# A nanobody against a Mollicutes HIT family protein

The starting design is a 124-residue nanobody (VHH) directed at a HIT family protein from Mollicutes. All structures and binding outcomes here are in silico predictions, not measurements.

Target sequence: MDCIFCKIINNEIPSYKVYENDSVYSFLDIQPASEGHCVVIPKKHFKNFSECDDKYLQEIAIAKKQIVKILKDKLDPKGFNYLSNQEAIAGQSVFHYHEHIIPKYKENEGFNLSANRVEMKDVQSVYESLK

Starting nanobody: EVQLVESGGGLVRAGGSLRLSCAASLRGLDIDSIVYGWFRQDPGKEREFVAAIGATYDPASYPDSVKGRFTISKDNARNAVYLQMNNLKPEDTAVYYCAVLDINRYSSSSYYYWGQGTQVTVSS

The two are predicted to dock like this:
């Protein structure tokens, strides 16, 4: 497989491992948004969240809780952001499903959320379209 | 321009040692995104991963077949990477290639630059 994350799982690319079990591998991002920024991946290749098997999604969610305990104990962050980008337009650059855990230490430092709001239908109209 | 030149191959008896060197010209690449690698290839087979190390970080990776016998190291001042091969076995006989991976060249796959290879032959 010509996937960088698959190569990390197979020990072909070295990483700073944070957590591993039978289904999940996690490692430090080498270009982190904040100290302790981790990437959490299933050990099987799925392109994105939507294509990931439910069993792996469950294992990812459980593993994230364990990783957060490690980060809280060792780095004492004040909060966390969780992010998974799906498709290039949303910022996905490696097409192996992954979750970011991004520690937050201070307001306006590290990873910052913002929105560029554009003209939209009202919320009730959107709700009716989803039925 | 990326150029990789291997040296240090040769003939050695089983149980012996060799040290391979790779001189790397990494002009145009971000050193923080570089992974150095060694691969080997038997005639008619695909290249086999042997060792890897990040250029600016310390963890190294090895398959079980060479772990404990082979050691990859780097010298960033010289843009060089080395493979120390100890306790060599006849099955280690192969052409050994130095490789560079730039992890910032994402789309859906990794991108490797390769050297010309150096022959290692281990006799019984």
């Amino acid at each position: 497989m010509d996937c960088i994350f698959c190569k990390i799982i197979n020990n072909e690319i070295p990483s700073y491992k944070v957590y591993e079990n039978d289904s999940v591998y996690s490692f430090l991002d080498i270009q982190p948004a904040s100290e302790g920024h981790c990437v959490v991946i299933p050990k099987k290749h799925f392109k994105n969240f939507s294509e990931c098997d439910d069993k792996y999604l469950q294992e990812i969610a459980i593993a994230k809780k364990q990783i957060v305990k490690i980060l809280k104990d060792k780095l004492d962050p004040k909060g966390f952001n969780y992010l998974s980008n799906q498709e290039a337009i949303a910022g996905q650059s490696v097409f192996h499903y992954h979750e970011h855990i991004i520690p937050k230490y201070k307001e306006n430092e590290g990873f910052n959320l913002s929105a560029n709001r554009v003209e939209m239908k009202d919320v009730q109209s959107v709700y009716e379209s989803l039925k | 321009e990326v150029q990789l030149v291997e040296s240090g191959g040769g003939l050695v008896r089983a149980g012996g040692s060799l040290r391979l060197s790779c001189a790397a010209s990494l002009r145009g690449l971000d050193i923080d995104s570089i992974v150095y690698g060694w691969f080997r290839q038997d005639p008619g087979k695909e290249r086999e991963f042997v060792a890897a190390i990040g250029a600016t970080y310390d963890p190294a990776s090895y398959p079980d077949s060479v772990k404990g016998r082979f050691t990859i190291s780097k010298d960033n001042a010289r843009n060089a990477v080395y493979l120390q091969m100890n306790n060599l076995k006849p099955e280690d006989t192969a052409v050994y290639y130095c490789a560079v991976l730039d992890i910032n060249r994402y789309s859906s796959s990794s991108y490797y630059y390769w050297g010309q290879g150096t022959q290692v032959t281990v006799s019984s």

Numbering runs sequentially along each chain, with no antibody scheme. The binder's CDR2 lies along a target loop: Y57 and P59 pack around target P14–Y16, D58 hydrogen-bonds through backbone to target Y16, and S61 and framework Y62 bond to target N11. Framework F49 meets target E12. In CDR3, L101 rests on target I13, I103 on target I30, and Y106 on target S93 and V94.

Each candidate mutates the parent sequence, meaning the best design so far, and is compared with it. Mutations are always in the binder.

## Across the three CDRs

The first candidate combines D32P and S107G. D32 grazes target I30, and S107 has no steady contact. I'd call the pair a loser for predicted binding. No reliable pose emerges, perhaps because proline restricts CDR1 or glycine loosens CDR3.

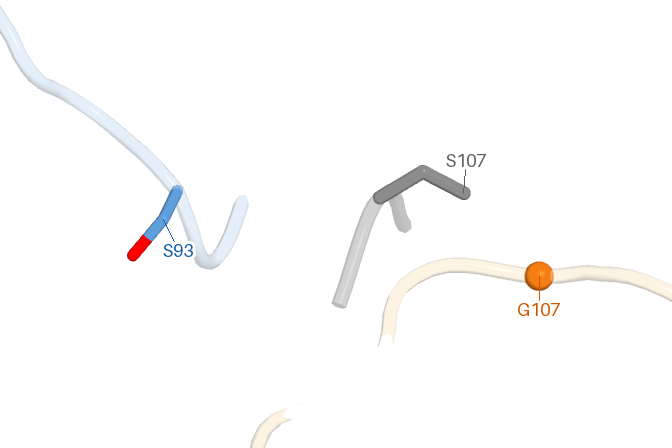
S107G near target S93, overlaid on the parent pose, with the old side chain gray, the new one orange and target residues blue. Dashes in these pictures mark polar contacts in a single prediction; the text goes by what most predictions agree on, which may be fewer bonds.

Next come D30I and S61T. D30 brushes target Q31, while S61 hydrogen-bonds to target N11 and packs against it and P14. The predicted outcome is a loss of affinity, with no dependable pose. Threonine keeps the hydroxyl, but its extra methyl may crowd the site.

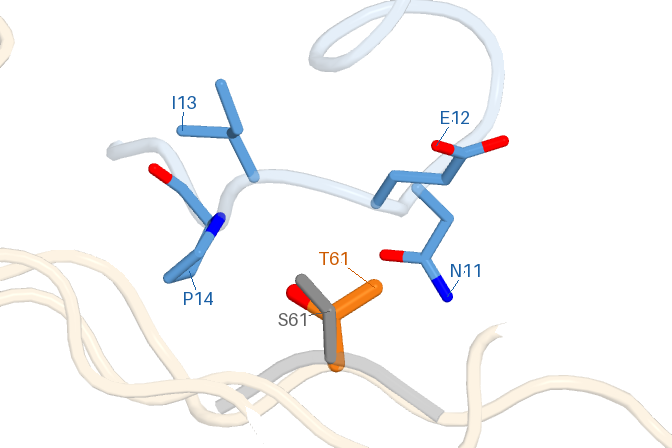
S61T overlaid on the parent pose beside target N11–P14.

A52R and G54W enlarge two small CDR2 residues that lightly touch target P14, with A52 also near target E12. Together they lower predicted affinity. The model cannot place the binder confidently, and either large side chain could be responsible.

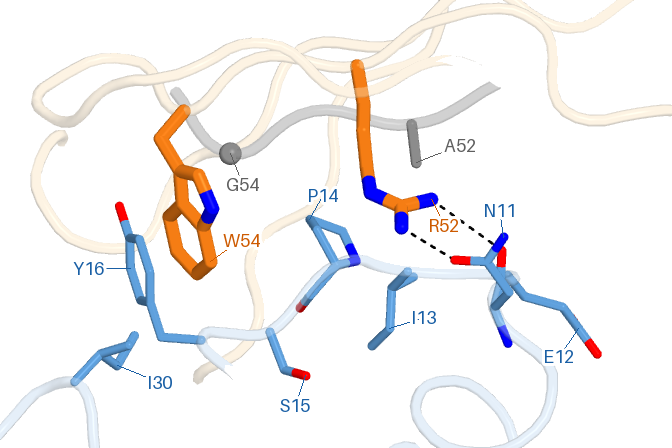
A52R and G54W with target N11–Y16 and I30.

A60T, I103T and Y106R alter a faint contact with target P14, packing on target I30, and packing on target S93 and V94, respectively. Modelled binding is weaker. The pose is uncertain, possibly because nonpolar packing is lost in CDR3.

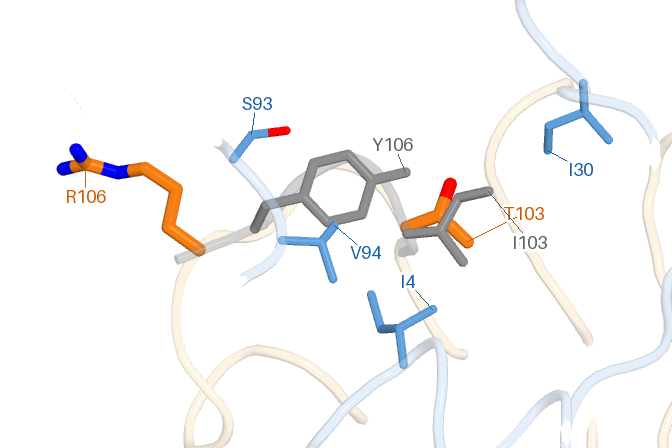
Y106R and I103T overlaid on the parent pose near target I4, I30, S93 and V94.

## CDR3 and the target's S93–F95 loop

S33F and S108D replace a serine with no steady contact and one that skims target D2 and C3. The variant is predicted to be far better able to bind, and becomes the parent sequence. F33 packs on target Q31, while D108 packs on target F95 and hydrogen-bonds to its backbone. Either new contact could account for the gain.

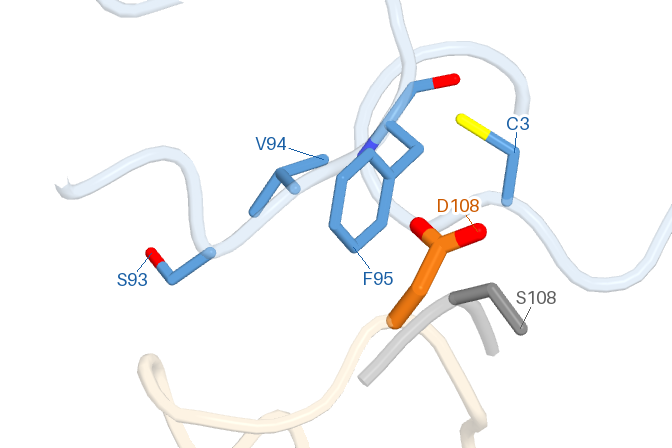
S108D with target C3 and S93–F95.

A60T and Y106R now return without I103T. In this parent, A60 only grazes target P14 and Y106 target S93. My read of the prediction is a gain in affinity, and both carry forward. The new side chains remain peripheral, but binder A52 and P59 gain packing on target P14, suggesting an indirect effect. This casts suspicion on I103T in the earlier triple, although the parent differs.

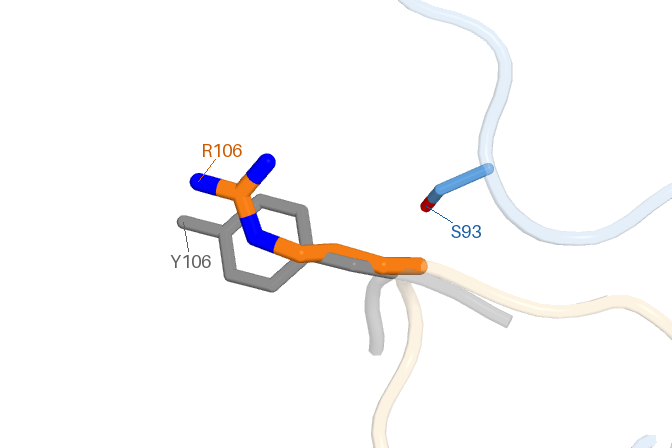
Y106R beside target S93.

I103T is then paired with R106G. I103 now packs on target I4, and R106 brushes target S93. I'd call this a heavy loser for predicted binding. No convincing pose remains. Both candidates containing T103 fare poorly, consistent with a need for a hydrophobic side chain there.

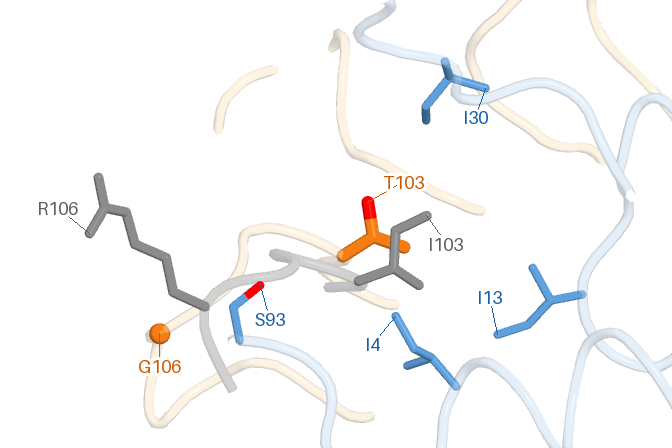
I103T and R106G overlaid on the parent pose near target I4, I13, I30 and S93.

The next candidate carries R105I and D108N. R105 forms a salt bridge with target D29 and a backbone hydrogen bond to target S93, while D108 has no steady contact in this parent. The predicted outcome is lower affinity. N108 bonds to the target I4 backbone and packs on target V94, but I105 makes only glancing contacts, and binder S61 and Y62 each lose a bond to target N11. The losses apparently outweigh the additions.

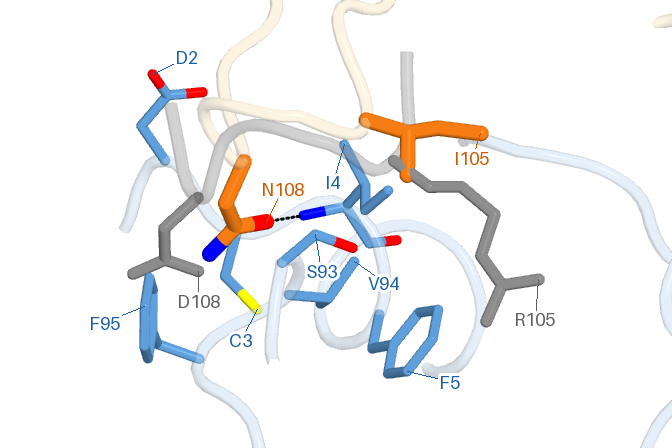
R105I and D108N with target D2–F5 and S93–F95.

## Around target I13 and P14

L101N and D108S change the leucine resting on target I13 and the aspartate that lacks a steady partner. They sharply lower predicted affinity and leave no trustworthy pose. A polar amide may be a poor neighbor for the target's isoleucine.

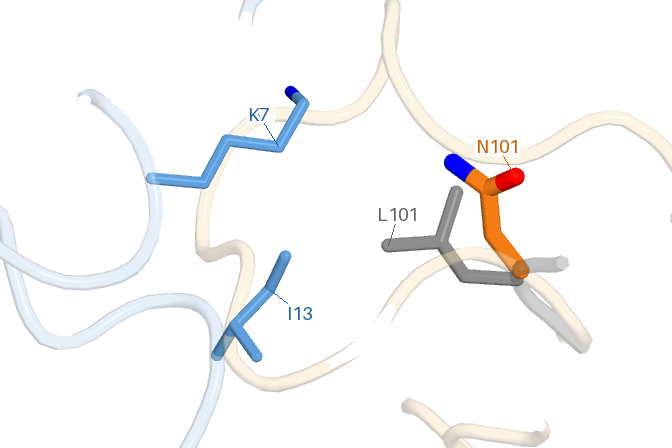
L101N overlaid on the parent pose near target K7 and I13.

Y57M, S61F and R106Q come together. Y57 bonds to the target P14 backbone and packs on target P14, Y16 and I30; S61 bonds to target N11; R106 skims target S93. Computed binding is much weaker, and the pose is unresolved. Neither methionine nor phenylalanine has the hydroxyl of the residue it replaces, which may cost CDR2 its hydrogen bonds.

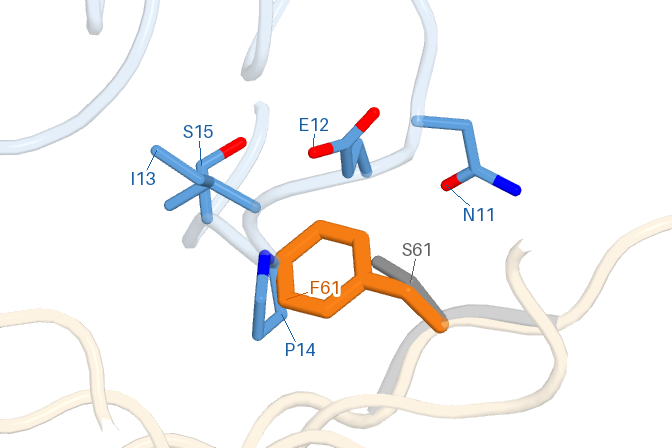
S61F overlaid on the parent pose beside target N11–S15.

L101D and R106K again alter the packing on target I13 and the light touch on target S93. The variant is predicted to be far less able to bind. It has no reliable pose. Lysine preserves the charge at 106, so a carboxylate beside target I13 is the likelier problem.

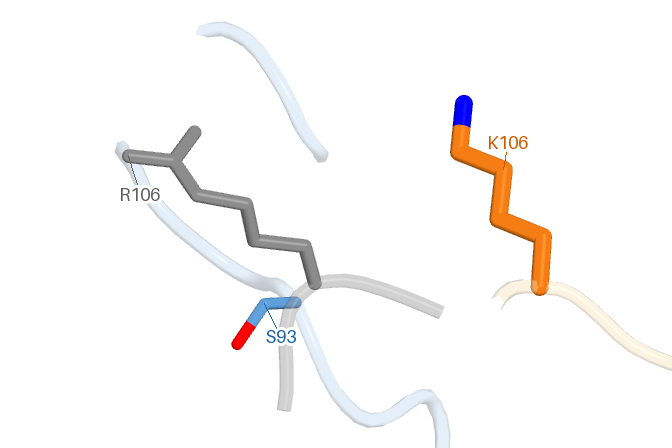
R106K overlaid on the parent pose near target S93.

P59Y and L101R replace the proline lying against target P14–Y16 and the same leucine on target I13. My read of the model is a large loss in affinity, again without a settled pose. All three polar replacements for L101 accompany steep losses, though none is tested alone, and removing proline may also reshape CDR2.

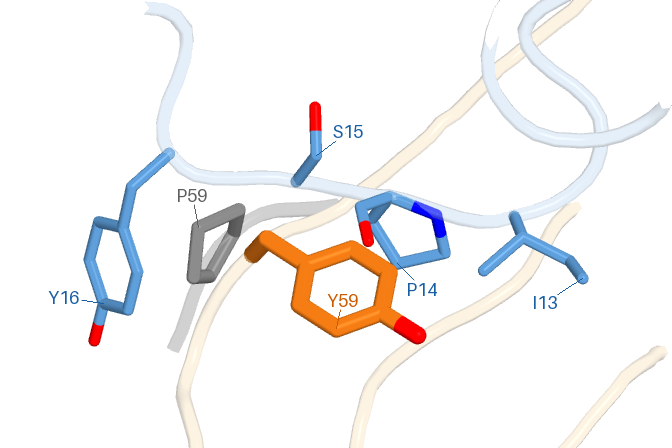
P59Y overlaid on the parent pose beside target I13–Y16.

## Target I30 and the N-terminal helix

G54W is combined with R105F and S109R. G54 grazes target P14, R105 bonds to target D29 and S93, and S109 brushes target D2. I'd call the trio a winner for predicted binding, and it becomes the parent sequence. W54 packs on target I13, P14 and I30 and bonds to the P14 backbone, while binder Y57 loses its hold on target P14 and Y16. F105 gives up the salt bridge but keeps the backbone bond and packs on target I4 and I30. R109 only skims target I4. Aromatic coverage of this hydrophobic surface plausibly drives the gain, which makes A52R the likelier culprit in the earlier pairing with G54W.

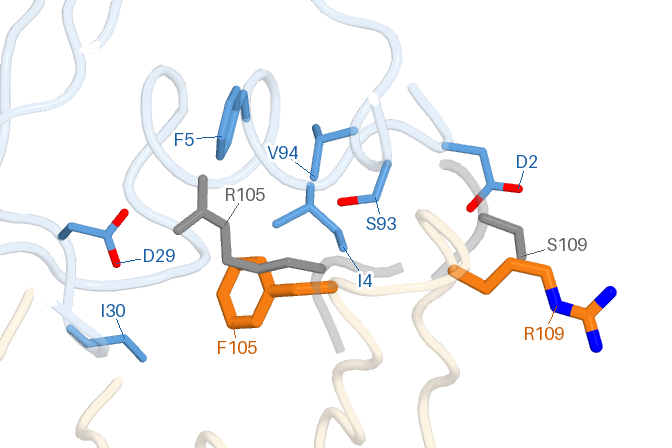
R105F and S109R with target D2, I4, D29, I30 and S93.

S107R and S110V replace a serine barely reaching target S93 and one hydrogen-bonded to target K7. The predicted outcome is a gain of affinity, and both are kept. R107 stays peripheral, while V110 packs on target K7, probably along its nonpolar stem. Binder Y57 regains target Y16, and S61 and Y62 gain bonds to target N11. These changes may offset binder L101 leaving target K7 and I13, and Y112 losing a bond to target E12.

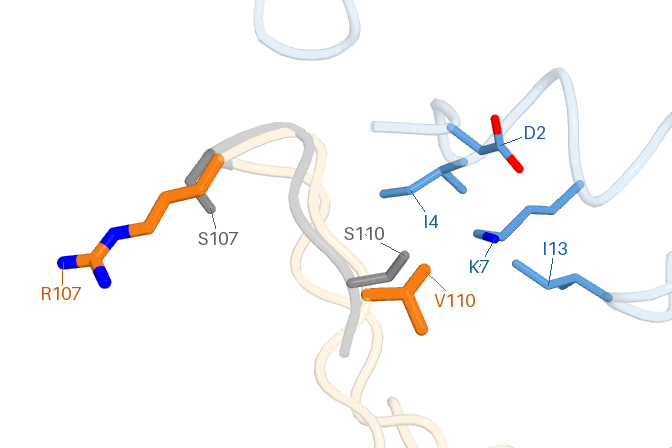
S110V and S107R with target D2, I4, K7 and I13.

## The N11–Y16 loop and its neighbors

V35I and S61L enlarge a valine packed on target P14 and the serine bonded to target N11. They greatly lower predicted affinity. I35 reaches target I13 as well, and L61 spreads across target N11–P14, but the serine's hydrogen bonds disappear. Binder F49 also loses target N11 and E12, and Y57 loses target Y16. Extra packing seems a poor substitute for a close polar fit.

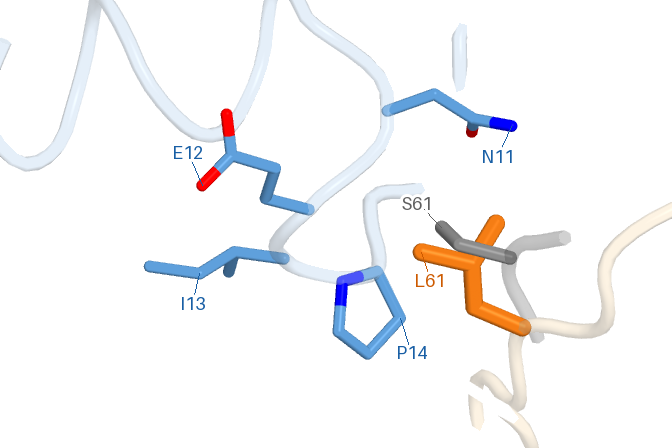
S61L with target N11–P14.

A52K and W54F change the alanine on target P14 and the tryptophan spanning target I13, P14 and I30. Modelled binding is far weaker, with no credible pose. Phenylalanine lacks the indole's reach and hydrogen-bond donor, and lysine, like arginine earlier, may not fit at 52.

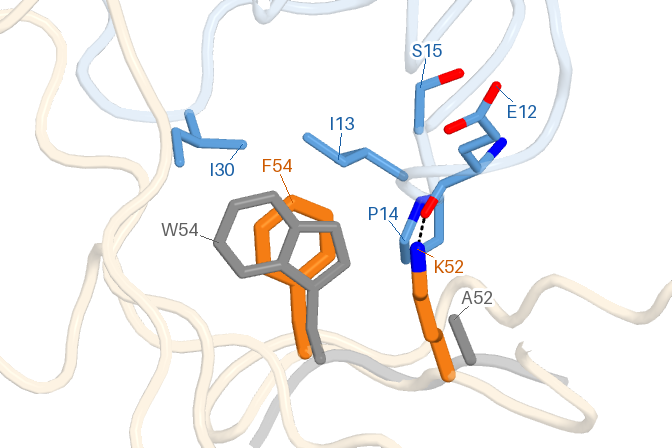
W54F and A52K with target E12–S15 and I30.

D32T and I103K alter a faint contact with target I30 and packing on target I4 and I13. The variant is predicted to be much less able to bind. T32 grazes target Q31, and K103 keeps target I4 but loses I13. Binder V35, F49 and D58 also lose contacts along the target loop. A charge between two isoleucines may unsettle the interface.

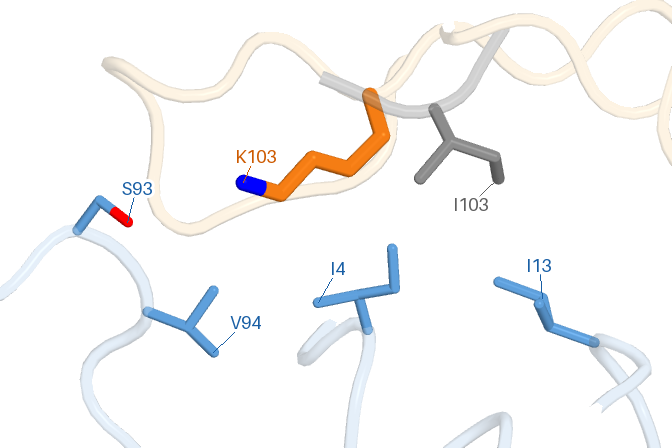
I103K with target I4, I13, S93 and V94.

## What the target favors

The best design is the S107R and S110V candidate, which also carries S33F, G54W, A60T, R105F, Y106R, S108D and S109R. It has a confidently modelled interface and is predicted to bind far better than the starting design.

Final nanobody: EVQLVESGGGLVRAGGSLRLSCAASLRGLDIDFIVYGWFRQDPGKEREFVAAIWATYDPTSYPDSVKGRFTISKDNARNAVYLQMNNLKPEDTAVYYCAVLDINFRRDRVYYYWGQGTQVTVSS

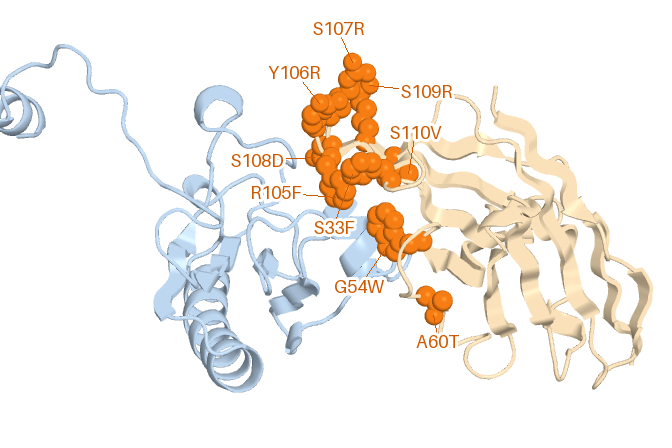
The final complex, with the target pale blue, the binder pale orange and side chains that differ from the start as orange spheres.

The predictions favor hydrophobic coverage of target I4, I13, P14 and I30, supplied by aromatic W54 and F105 and aliphatic I103. Around this core, binder F33 packs on target Q31, V110 and Y112 meet target K7, and D108 bonds to the backbone of target I4 and F95. Along the target's N11–Y16 loop, they favor small A52, the packing of Y57 and P59, and a small hydrogen-bonding serine at 61.

The changes to avoid appear to be long charged side chains at 52, anything larger than serine at 61, and polar or charged residues at 101 and 103. Because every candidate combines mutations, these preferences are inferences rather than isolated effects.